Researcher: The target is the gamma subunit of sarcosine oxidase from Pseudomonadota.

Target sequence: MAELIAKAALDGQGPVTRAGLVLSVLPPSPVWSIAPFPGEDLTPALATLGLEFPAPGRSNSAGDLSLIWTGRDQAFLLGGRPPEGLAAAVTDQSGAWAGFSLAGAGGEAALARLVTPDLRLAAFPIGHVVRTGLNHIPAIILREGETEFHIRVFRSMARSAWAELVEVLEHLAARAVAVQGGASAPARTG

Starting nanobody, numbered sequentially like the target: QVQLQESGGGLVQAGGSLRLSCAASERLDSFISVGWFRQGPGKEREFAAAILMRSDSTYYADSVKGRFTISRDNDKNTVYLQMNSLKPDDTAVYYCAAYGKARDPYTGSTYYTQYWGQGTQVTVSS

The two are predicted to dock like this:
């Protein structure tokens, strides 16, 4: 049983590089759901980890440990197991999620083909989180850096989400070749 | 592989003081936090105090605020709990706990978890 949980979704899948973007599978890491009991403030307990319960759409971190908002009165602790004694429902989600990194310039444009929320840096700064559809697949999307997003989906949807992302990258690469091939026309503005 | 060794427990009369020590097998600054939990007779283990290694911020349970002080000595890789004005209700096994990195031997990935010492008995007589 423990050995099955240790294998990642898409085990053995290498990175895909297209159109200057790198899509890769994130290494397995603990994912723990933390949902405060009604009326409880977890701030004192989380402060002992250098963290705070995130506001909607936000995240914070201490070293490689991250706490990200995932819904009303719910957050995921990434990279570690929660300490004992939190006044919260605490659930191991590590086996339920697959994670991807999309890195490189143009990641906003790639994701815009699949998601509705505006993920441009001004609207979606570093450390912001949204729970939304990646096309028809429920996903949690975090901006990790100026040119990097982390995307998490249910493990059962991981192959479908990967395929959607690869297809977008391949389409962007094909579009870039087509534009280059037709480049004798005057440039357009706007 | 992290080892935590508590010492300094014992029997003390109410109103007395004790200082607990927790010696770590690794540098203290490799941990996010080090602290103390306690488990009284027939009770669940509860948080008592913690110190963050990066900022030196300290945190205390309401039941011990003003009476207990947590501190550290980086050169000795040791965290201390100074316990003053002890009450019979403070009778418990006191456990050192550190929140730090572990390596999954199957995947090779690193992650954070809580490490525990073996505990030291503190008994406060009336």
């Amino acid at each position: 049983m423990a050995e099955l949980i240790a294998k990642a979704a898409l085990d053995g899948q290498g990175p895909v590089t297209r159109a200057g973007l790198v899509l890769s599978v994130l290494p397995p890491s603990p994912v723990w759901s933390i949902a405060p009991f009604p009326g409880e403030d977890l701030t004192p307990a989380l402060a002992t980890l250098g963290l705070e319960f995130p506001a909607p759409g936000r995240s914070n971190s201490a070293g490689d440990l991250s706490l990200i908002w995932t819904g009303r009165d719910q957050a995921f602790l990434l990279g570690g197991r929660p300490p004992e004694g939190l006044a919260a429902a605490v659930t191991d989600q590590s086996g339920a999620w697959a994670g991807f990194s999309l890195a490189g310039a143009g990641g906003e444009a790639a994701l815009a083909r699949l998601v509705t929320p505006d993920l441009r840096l001004a609207a979606f700064p570093i450390g912001h989180v949204v729970r939304t559809g990646l096309n028809h697949i429920p996903a949690i999307i975090l901006r990790e850096g100026e040119t990097e997003f982390h995307i998490r989906v249910f493990r059962s949807m991981a192959r479908s989400a990967w395929a959607e992302l690869v297809e977008v990258l391949e389409h962007l690469a094909a579009r870039a070749v087509a534009v280059q091939g037709g480049a004798s026309a005057p440039a357009r503005t706007g | 592989q992290v080892q935590l060794q508590e010492s300094g427990g014992g029997l003390v009369q109410a109103g007395g003081s004790l200082r607990l020590s927790c010696a770590a097998s690794e540098r203290l600054d490799s941990f996010i936090s080090v602290g103390w939990f306690r488990q009284g007779p027939g009770k669940e283990r509860e948080f008592a105090a913690a110190i963050l290694m990066r900022s030196d911020s300290t945190y205390y349970a309401d039941s011990v605020k003003g009476r207990f002080t947590i501190s550290r000595d980086n050169d000795k890789n040791t965290v201390y709990l100074q316990m003053n004005s002890l009450k019979p209700d403070d009778t418990a096994v006191y456990y050192c706990a550190a929140y730090g990195k572990a390596r999954d031997p199957y995947t090779g990935s690193t992650y954070y978890t809580q490490y525990w010492g073996q505990g030291t008995q503190v008994t406060v007589s009336s």

Modeller: All structures and binding effects here are computed estimates, which only experiments could confirm.

Researcher: The first step is Y112K in CDR3. The binder's Tyr112 lies against target Asp64 and Leu65 and makes backbone-to-backbone hydrogen bonds with Gly79 and Arg81. What does lysine do?

Modeller: It underperforms badly in silico, with no reliable docking. Lysine can offer the same backbone bonds, so the ring probably matters, perhaps by covering Leu65 and holding that backbone in place.

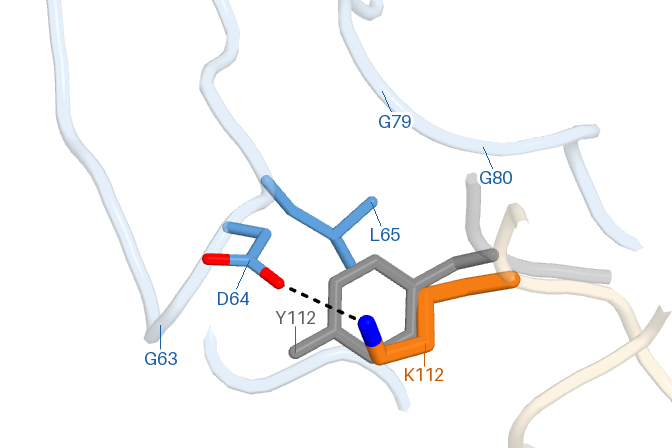
Y112K near target Asp64, Leu65 and Gly79, with the old side chain gray, the new one orange and target residues blue. Throughout, dashed lines are the polar contacts of just the one model drawn; the discussion ignores those that don't recur across predictions.

Researcher: Next, Y112L comes with Y59K and Y106G. Tyr59 in CDR2 rests on target Ala47, while Tyr106 in CDR3 only grazes target Glu3.

Modeller: The combination is predicted to be strongly deleterious, and no clear complex forms. It removes aromatic surface in several places, so no single substitution can be blamed.

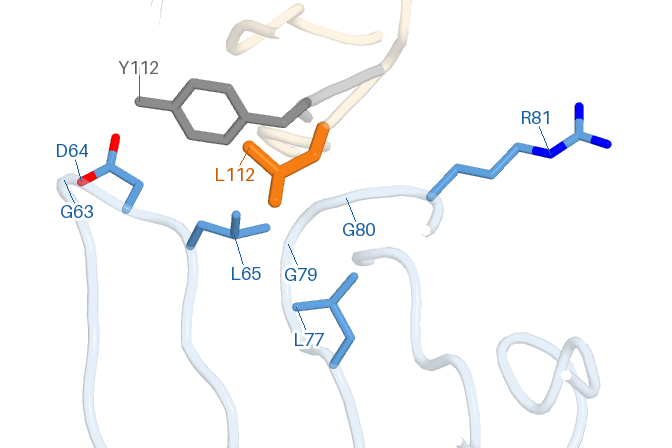
Y112L overlaid on the parent's pose, near target Asp64, Leu65 and Arg81.

Researcher: What about I32Y, Y112W and Q114M? Ile32 in CDR1 contacts target Leu49 and Leu65, and Gln114 in CDR3 leans on target Pro83.

Modeller: They are expected to hurt a great deal, leaving the binder's placement uncertain. Positions 32 and 112 both face the target's Leu65, and enlarging them may crowd it, though methionine could contribute too.

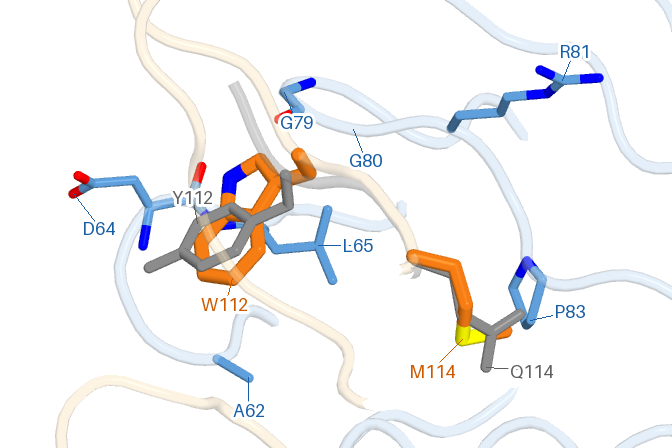
Y112W and Q114M overlaid on the parent's pose, near target Leu65 and Pro83.

Researcher: And Y59R alone, replacing the ring that sits on target Ala47?

Modeller: That is predicted to be highly deleterious, with no dependable pose. Ala47 offers a small nonpolar patch on a helix, which a flat ring probably covers better than a flexible, charged chain.

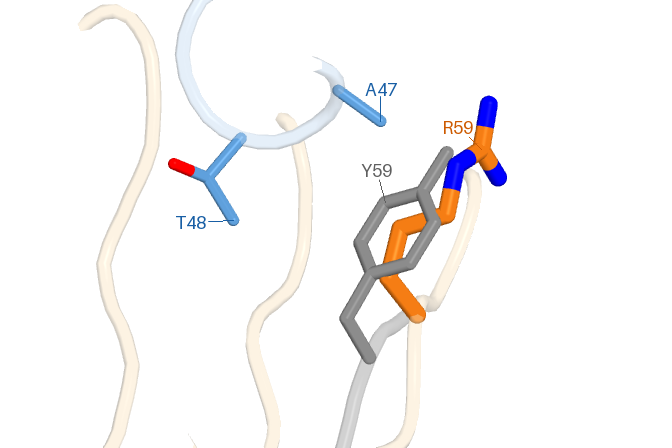
Y59R beside target Ala47 and Thr48.

Researcher: Now take R54L, Y112N and Q114M. Arg54 in CDR2 just brushes target Gly63, while Tyr112 and Gln114 have their original contacts.

Modeller: This variant falls far short of the parent in silico and has no settled position. Losing the ring at 112 is a plausible cause, given the lysine result, but the substitutions aren't separated.

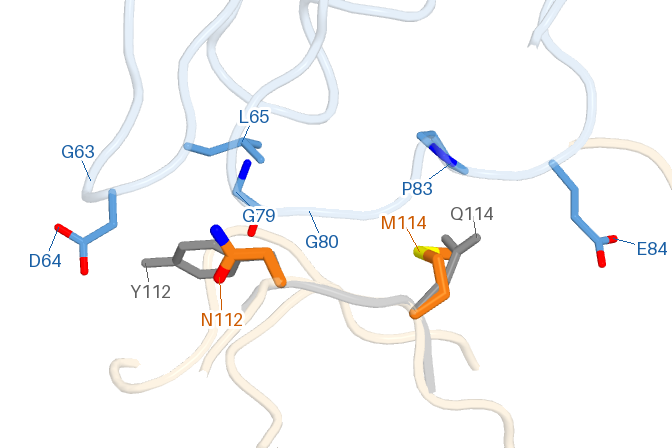
Y112N and Q114M overlaid on the parent's pose, near target Asp64, Leu65 and Pro83.

Researcher: Does I32F suit the spot where isoleucine meets target Leu49 and Leu65?

Modeller: It is expected to hurt severely. The binder shifts, and Phe32 lands on target Pro27 instead. Binder Tyr99 loses its hydrogen bond to the target's Arg81 backbone, and binder Tyr111 leaves target Pro30. The ring seems too bulky for the space beside those leucines.

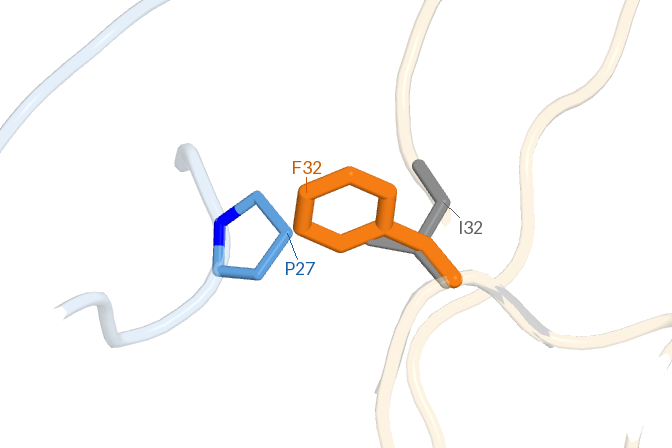
I32F near target Pro27, with the old binder overlaid on the new pose.

Researcher: Next door is S33G. Ser33 in CDR1 hydrogen-bonds to the backbone of target Thr48.

Modeller: The prediction is strongly deleterious, without a trustworthy complex. Glycine removes the side chain and makes the backbone more flexible, so lost local support could matter as well as the lost bond.

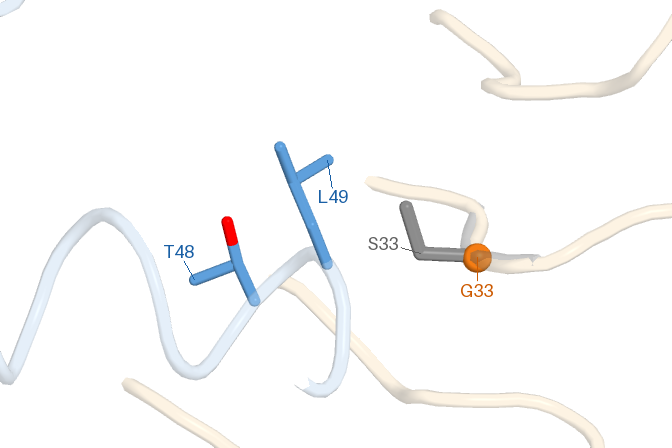
S33G overlaid on the parent's pose, beside target Thr48 and Leu49.

Researcher: What of L52N in CDR2? Leu52 lies across target Thr48, Leu49 and Gly50.

Modeller: It outperforms the parent in silico and becomes the new parent. Asn52 hydrogen-bonds to the Thr48 backbone, while binder Ser33 stops doing so, making that serine bond look replaceable. Binder Tyr59 and Gln114 also gain hydrogen bonds, to the backbones of target Ala47 and Glu84 respectively. Helix ends often expose backbone carbonyls, which probably explains why an amide suits this spot better than leucine.

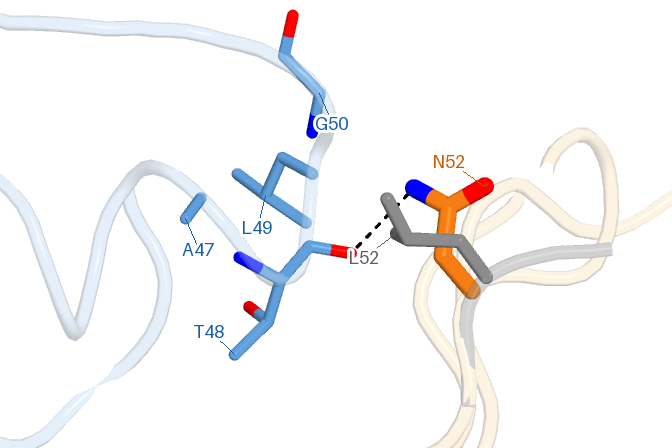
L52N beside target Ala47, Thr48, Leu49 and Gly50.

Researcher: On that parent, consider S33G, S109D and Y112M. Ser33 now only skims target Thr48 and Leu49, Ser109 in CDR3 hydrogen-bonds to the target's Pro28 backbone, and Tyr112 still covers Asp64 and Leu65.

Modeller: Together they are expected to hurt greatly, and docking is unresolved. Aspartate normally cannot donate a hydrogen bond as serine does, but the glycine or the missing ring could equally be responsible.

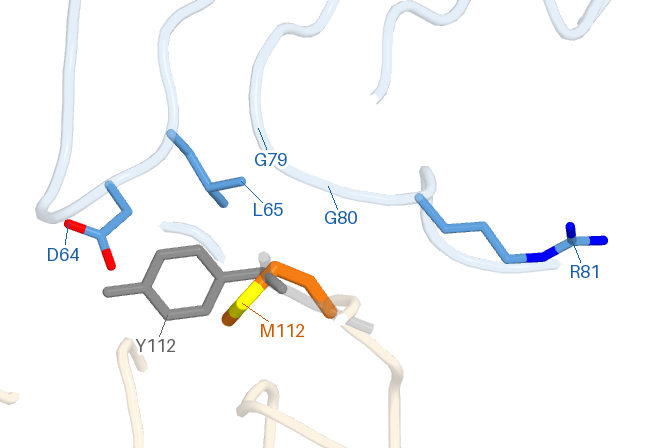
Y112M near target Asp64, Leu65 and Arg81.

Researcher: How about I32H, Y99V and S109F? Ile32 touches target Leu49 and Leu65, and Ser109 bonds to Pro28. Tyr99 in CDR3 contacts both leucines, Arg81 and Pro83, and hydrogen-bonds to the Arg81 backbone.

Modeller: They underperform by a wide margin in silico, with no credible pose. Valine lacks tyrosine's reach and hydroxyl, histidine puts a polar ring against leucines, and phenylalanine cannot replace serine's bond. Any of these might suffice.

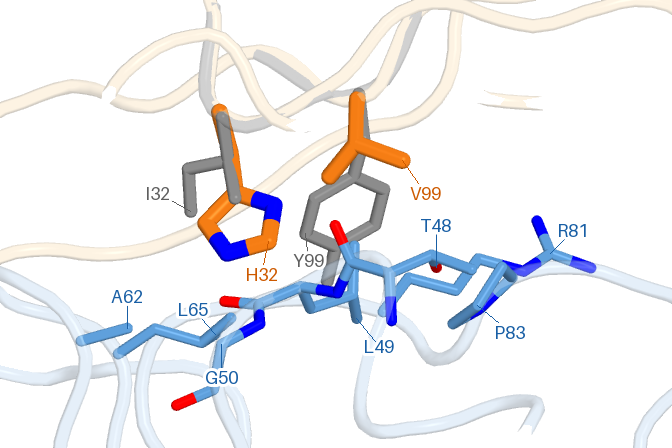
Y99V and I32H overlaid on the parent's pose, near target Leu49, Leu65 and Arg81.

Researcher: Then Y112P by itself, where tyrosine pairs its backbone with target Gly79 and Arg81?

Modeller: Proline is predicted to be very deleterious, and the binder finds no definite placement. It lacks both the aromatic ring and a backbone amide hydrogen, so it likely disrupts packing and pairing together.

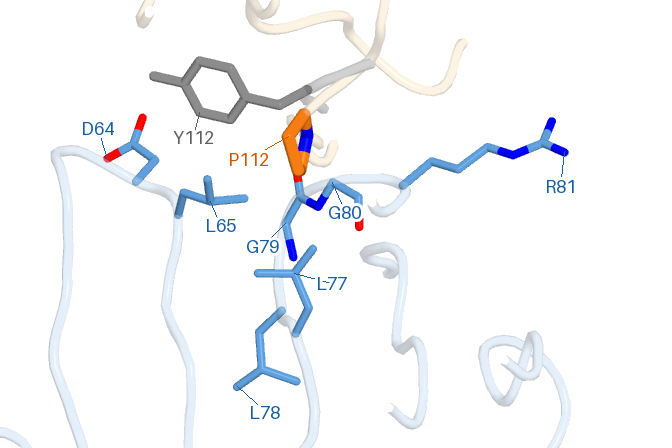
Y112P overlaid on the parent's pose, near target Leu65, Gly79 and Arg81.

Researcher: Another step combines N52I, K101R and Y112F. Asn52 bonds to the target's Thr48 backbone, Lys101 in CDR3 forms a salt bridge with target Asp64, and Tyr112 lies against that aspartate too.

Modeller: These are expected to hurt heavily, and no convincing complex emerges. Arginine keeps the charge and phenylalanine the ring, but isoleucine gives up the amide. That loss, the altered shape at 101 or the missing hydroxyl at 112 could each contribute.

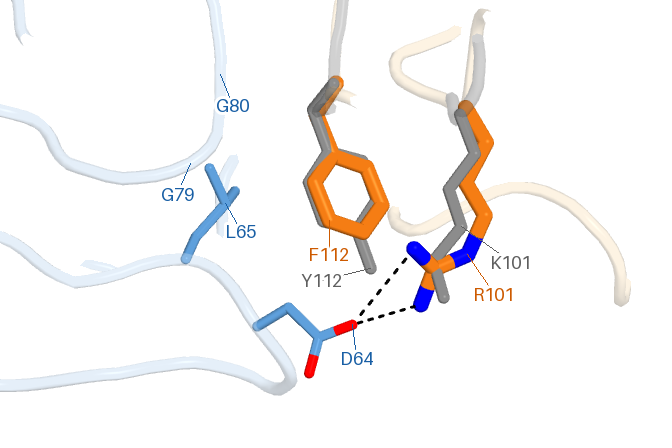
Y112F and K101R near target Asp64 and Leu65.

Researcher: What happens with P105G? Pro105 in CDR3 has no lasting contact with the target.

Modeller: It is predicted to be neutral, and the parent keeps proline. Glycine makes no lasting contact either, and the loop apparently tolerates the extra freedom.

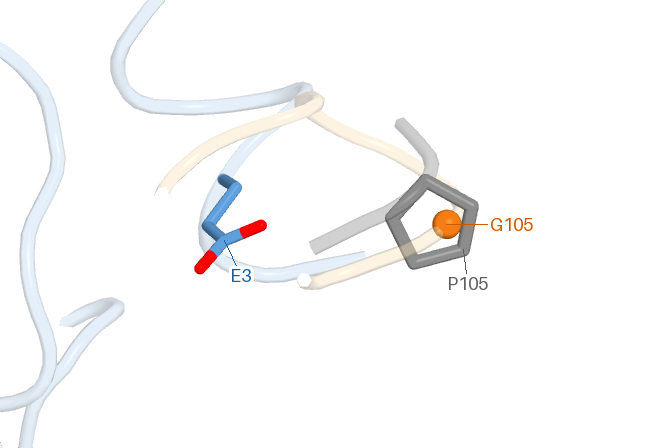
P105G with target Glu3.

Researcher: Now R54I, Y111Q and Q114N. Arg54 grazes target Ala62 and Gly63, Tyr111 in CDR3 rests on target Pro30, and Gln114 contacts Pro83 while bonding to the Glu84 backbone.

Modeller: In silico the variant greatly underperforms, with its docking left uncertain. Aromatic rings pack well against proline, and asparagine may be too short to reach Glu84, but neither effect is isolated.

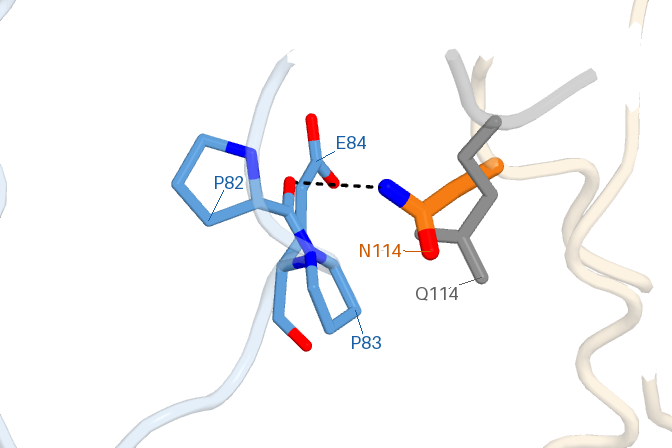
Q114N beside target Pro82, Pro83 and Glu84.

Researcher: And S30D, R54K and T107S? Ser30 in CDR1 makes no persistent contact, Arg54 brushes target Ala62 and Gly63, and Thr107 in CDR3 sits against target Pro28.

Modeller: The set is predicted to be beneficial, and all three carry forward. Neither Asp30 nor Lys54 holds a steady contact, and Ser107 only grazes target Ala6. The contacts don't explain the gain or single out a substitution.

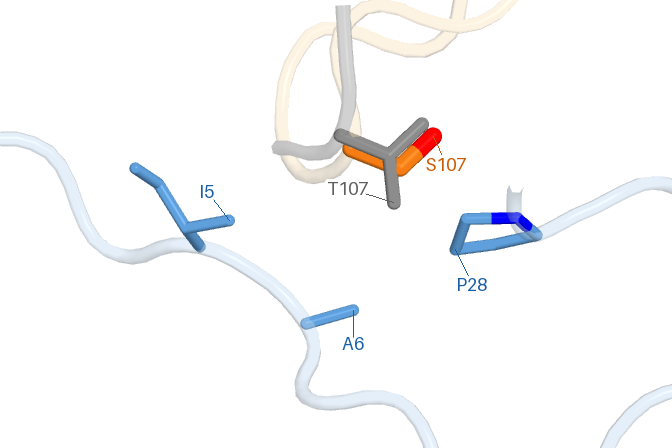
T107S near target Ile5, Ala6 and Pro28.

Researcher: What does I32L do, given isoleucine's contacts with target Leu49 and Leu65?

Modeller: It is expected to help, and joins the parent. Leu32 keeps the Leu65 contact but not Leu49, and binder Tyr112 gains a hydrogen bond to the target's Asp64 backbone. Leucine is the same size but branches farther out, which may let its neighbours settle better.

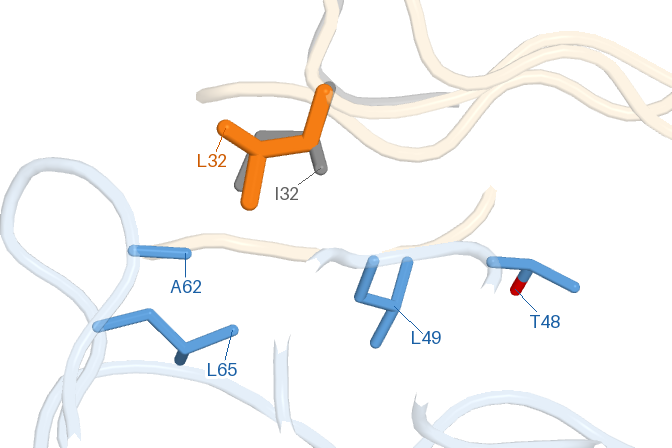
I32L near target Leu49, Ala62 and Leu65.

Researcher: Consider Y59F, K101G and T113I. Tyr59 covers target Ala47 and Thr48 and bonds to the Ala47 backbone. Lys101 pairs with target Asp64, and Thr113 in CDR3 lightly touches target Arg81.

Modeller: This underperforms in silico, so the parent stays. Phe59 keeps the packing without the hydrogen bond, Gly101 loses the salt bridge, and Ile113 remains marginal. Binder Tyr99 also stops packing against Arg81. The lost polar contacts probably cost something, though their shares are unknown.

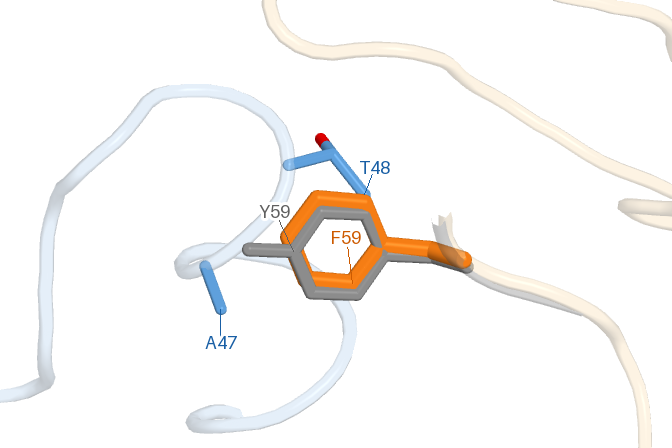
Y59F beside target Ala47 and Thr48.

Researcher: And L32Y, where leucine now rests on target Leu65?

Modeller: Tyrosine is predicted to be severely deleterious, with no reliable pose. Like the phenylalanine result, this suggests a space that takes an aliphatic chain but not a bulky ring.

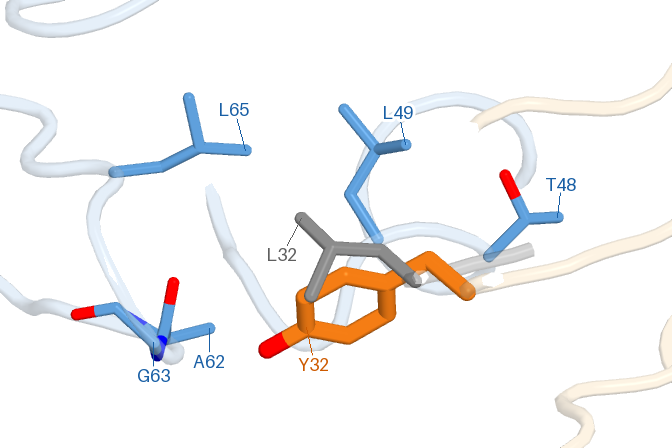
L32Y overlaid on the parent's pose, near target Leu49, Ala62 and Leu65.

Researcher: Which design comes out best overall?

Modeller: The one carrying S30D, I32L, L52N, R54K and T107S. It far outperforms the starting nanobody in silico, and its interface is predicted with confidence.

Final sequence: QVQLQESGGGLVQAGGSLRLSCAASERLDDFLSVGWFRQGPGKEREFAAAINMKSDSTYYADSVKGRFTISRDNDKNTVYLQMNSLKPDDTAVYYCAAYGKARDPYSGSTYYTQYWGQGTQVTVSS

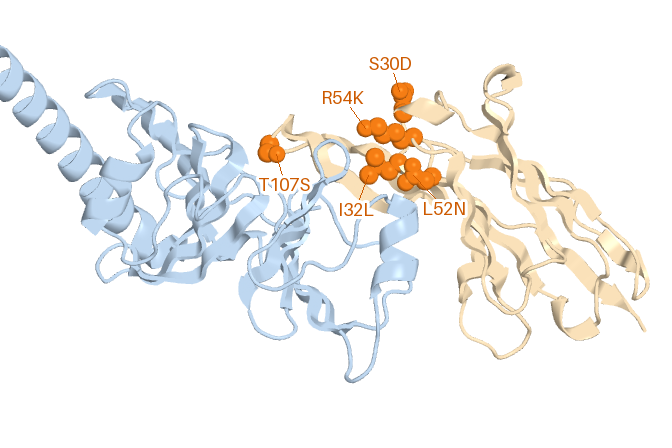
The final complex, with the target pale blue, the binder pale orange and side chains that differ from the start as orange spheres.

Researcher: So what does this target want from a binder?

Modeller: The predictions favor covering the target's Leu49 and Leu65 region with a snug aliphatic residue at binder position 32, preferably leucine, alongside Tyr99 and Tyr112. Those tyrosines combine packing with hydrogen bonds to the target backbone. Every variant replacing Tyr112 fares much worse, although only lysine and proline appear alone.

At the target's Ala47 and Thr48, they favor hydrogen-bond donors, Asn52 and Tyr59, with packing from binder Phe47 and Ala50. The best design also pairs binder Lys101 and framework Arg45 with target Asp64 and Glu84 respectively, and sets binder Tyr111 and Gln114 against target Pro30 and Pro83, though no step isolates these contributions.

They disfavor aromatic rings at 32, glycine at 33, arginine at 59, and giving up the tyrosine at 112.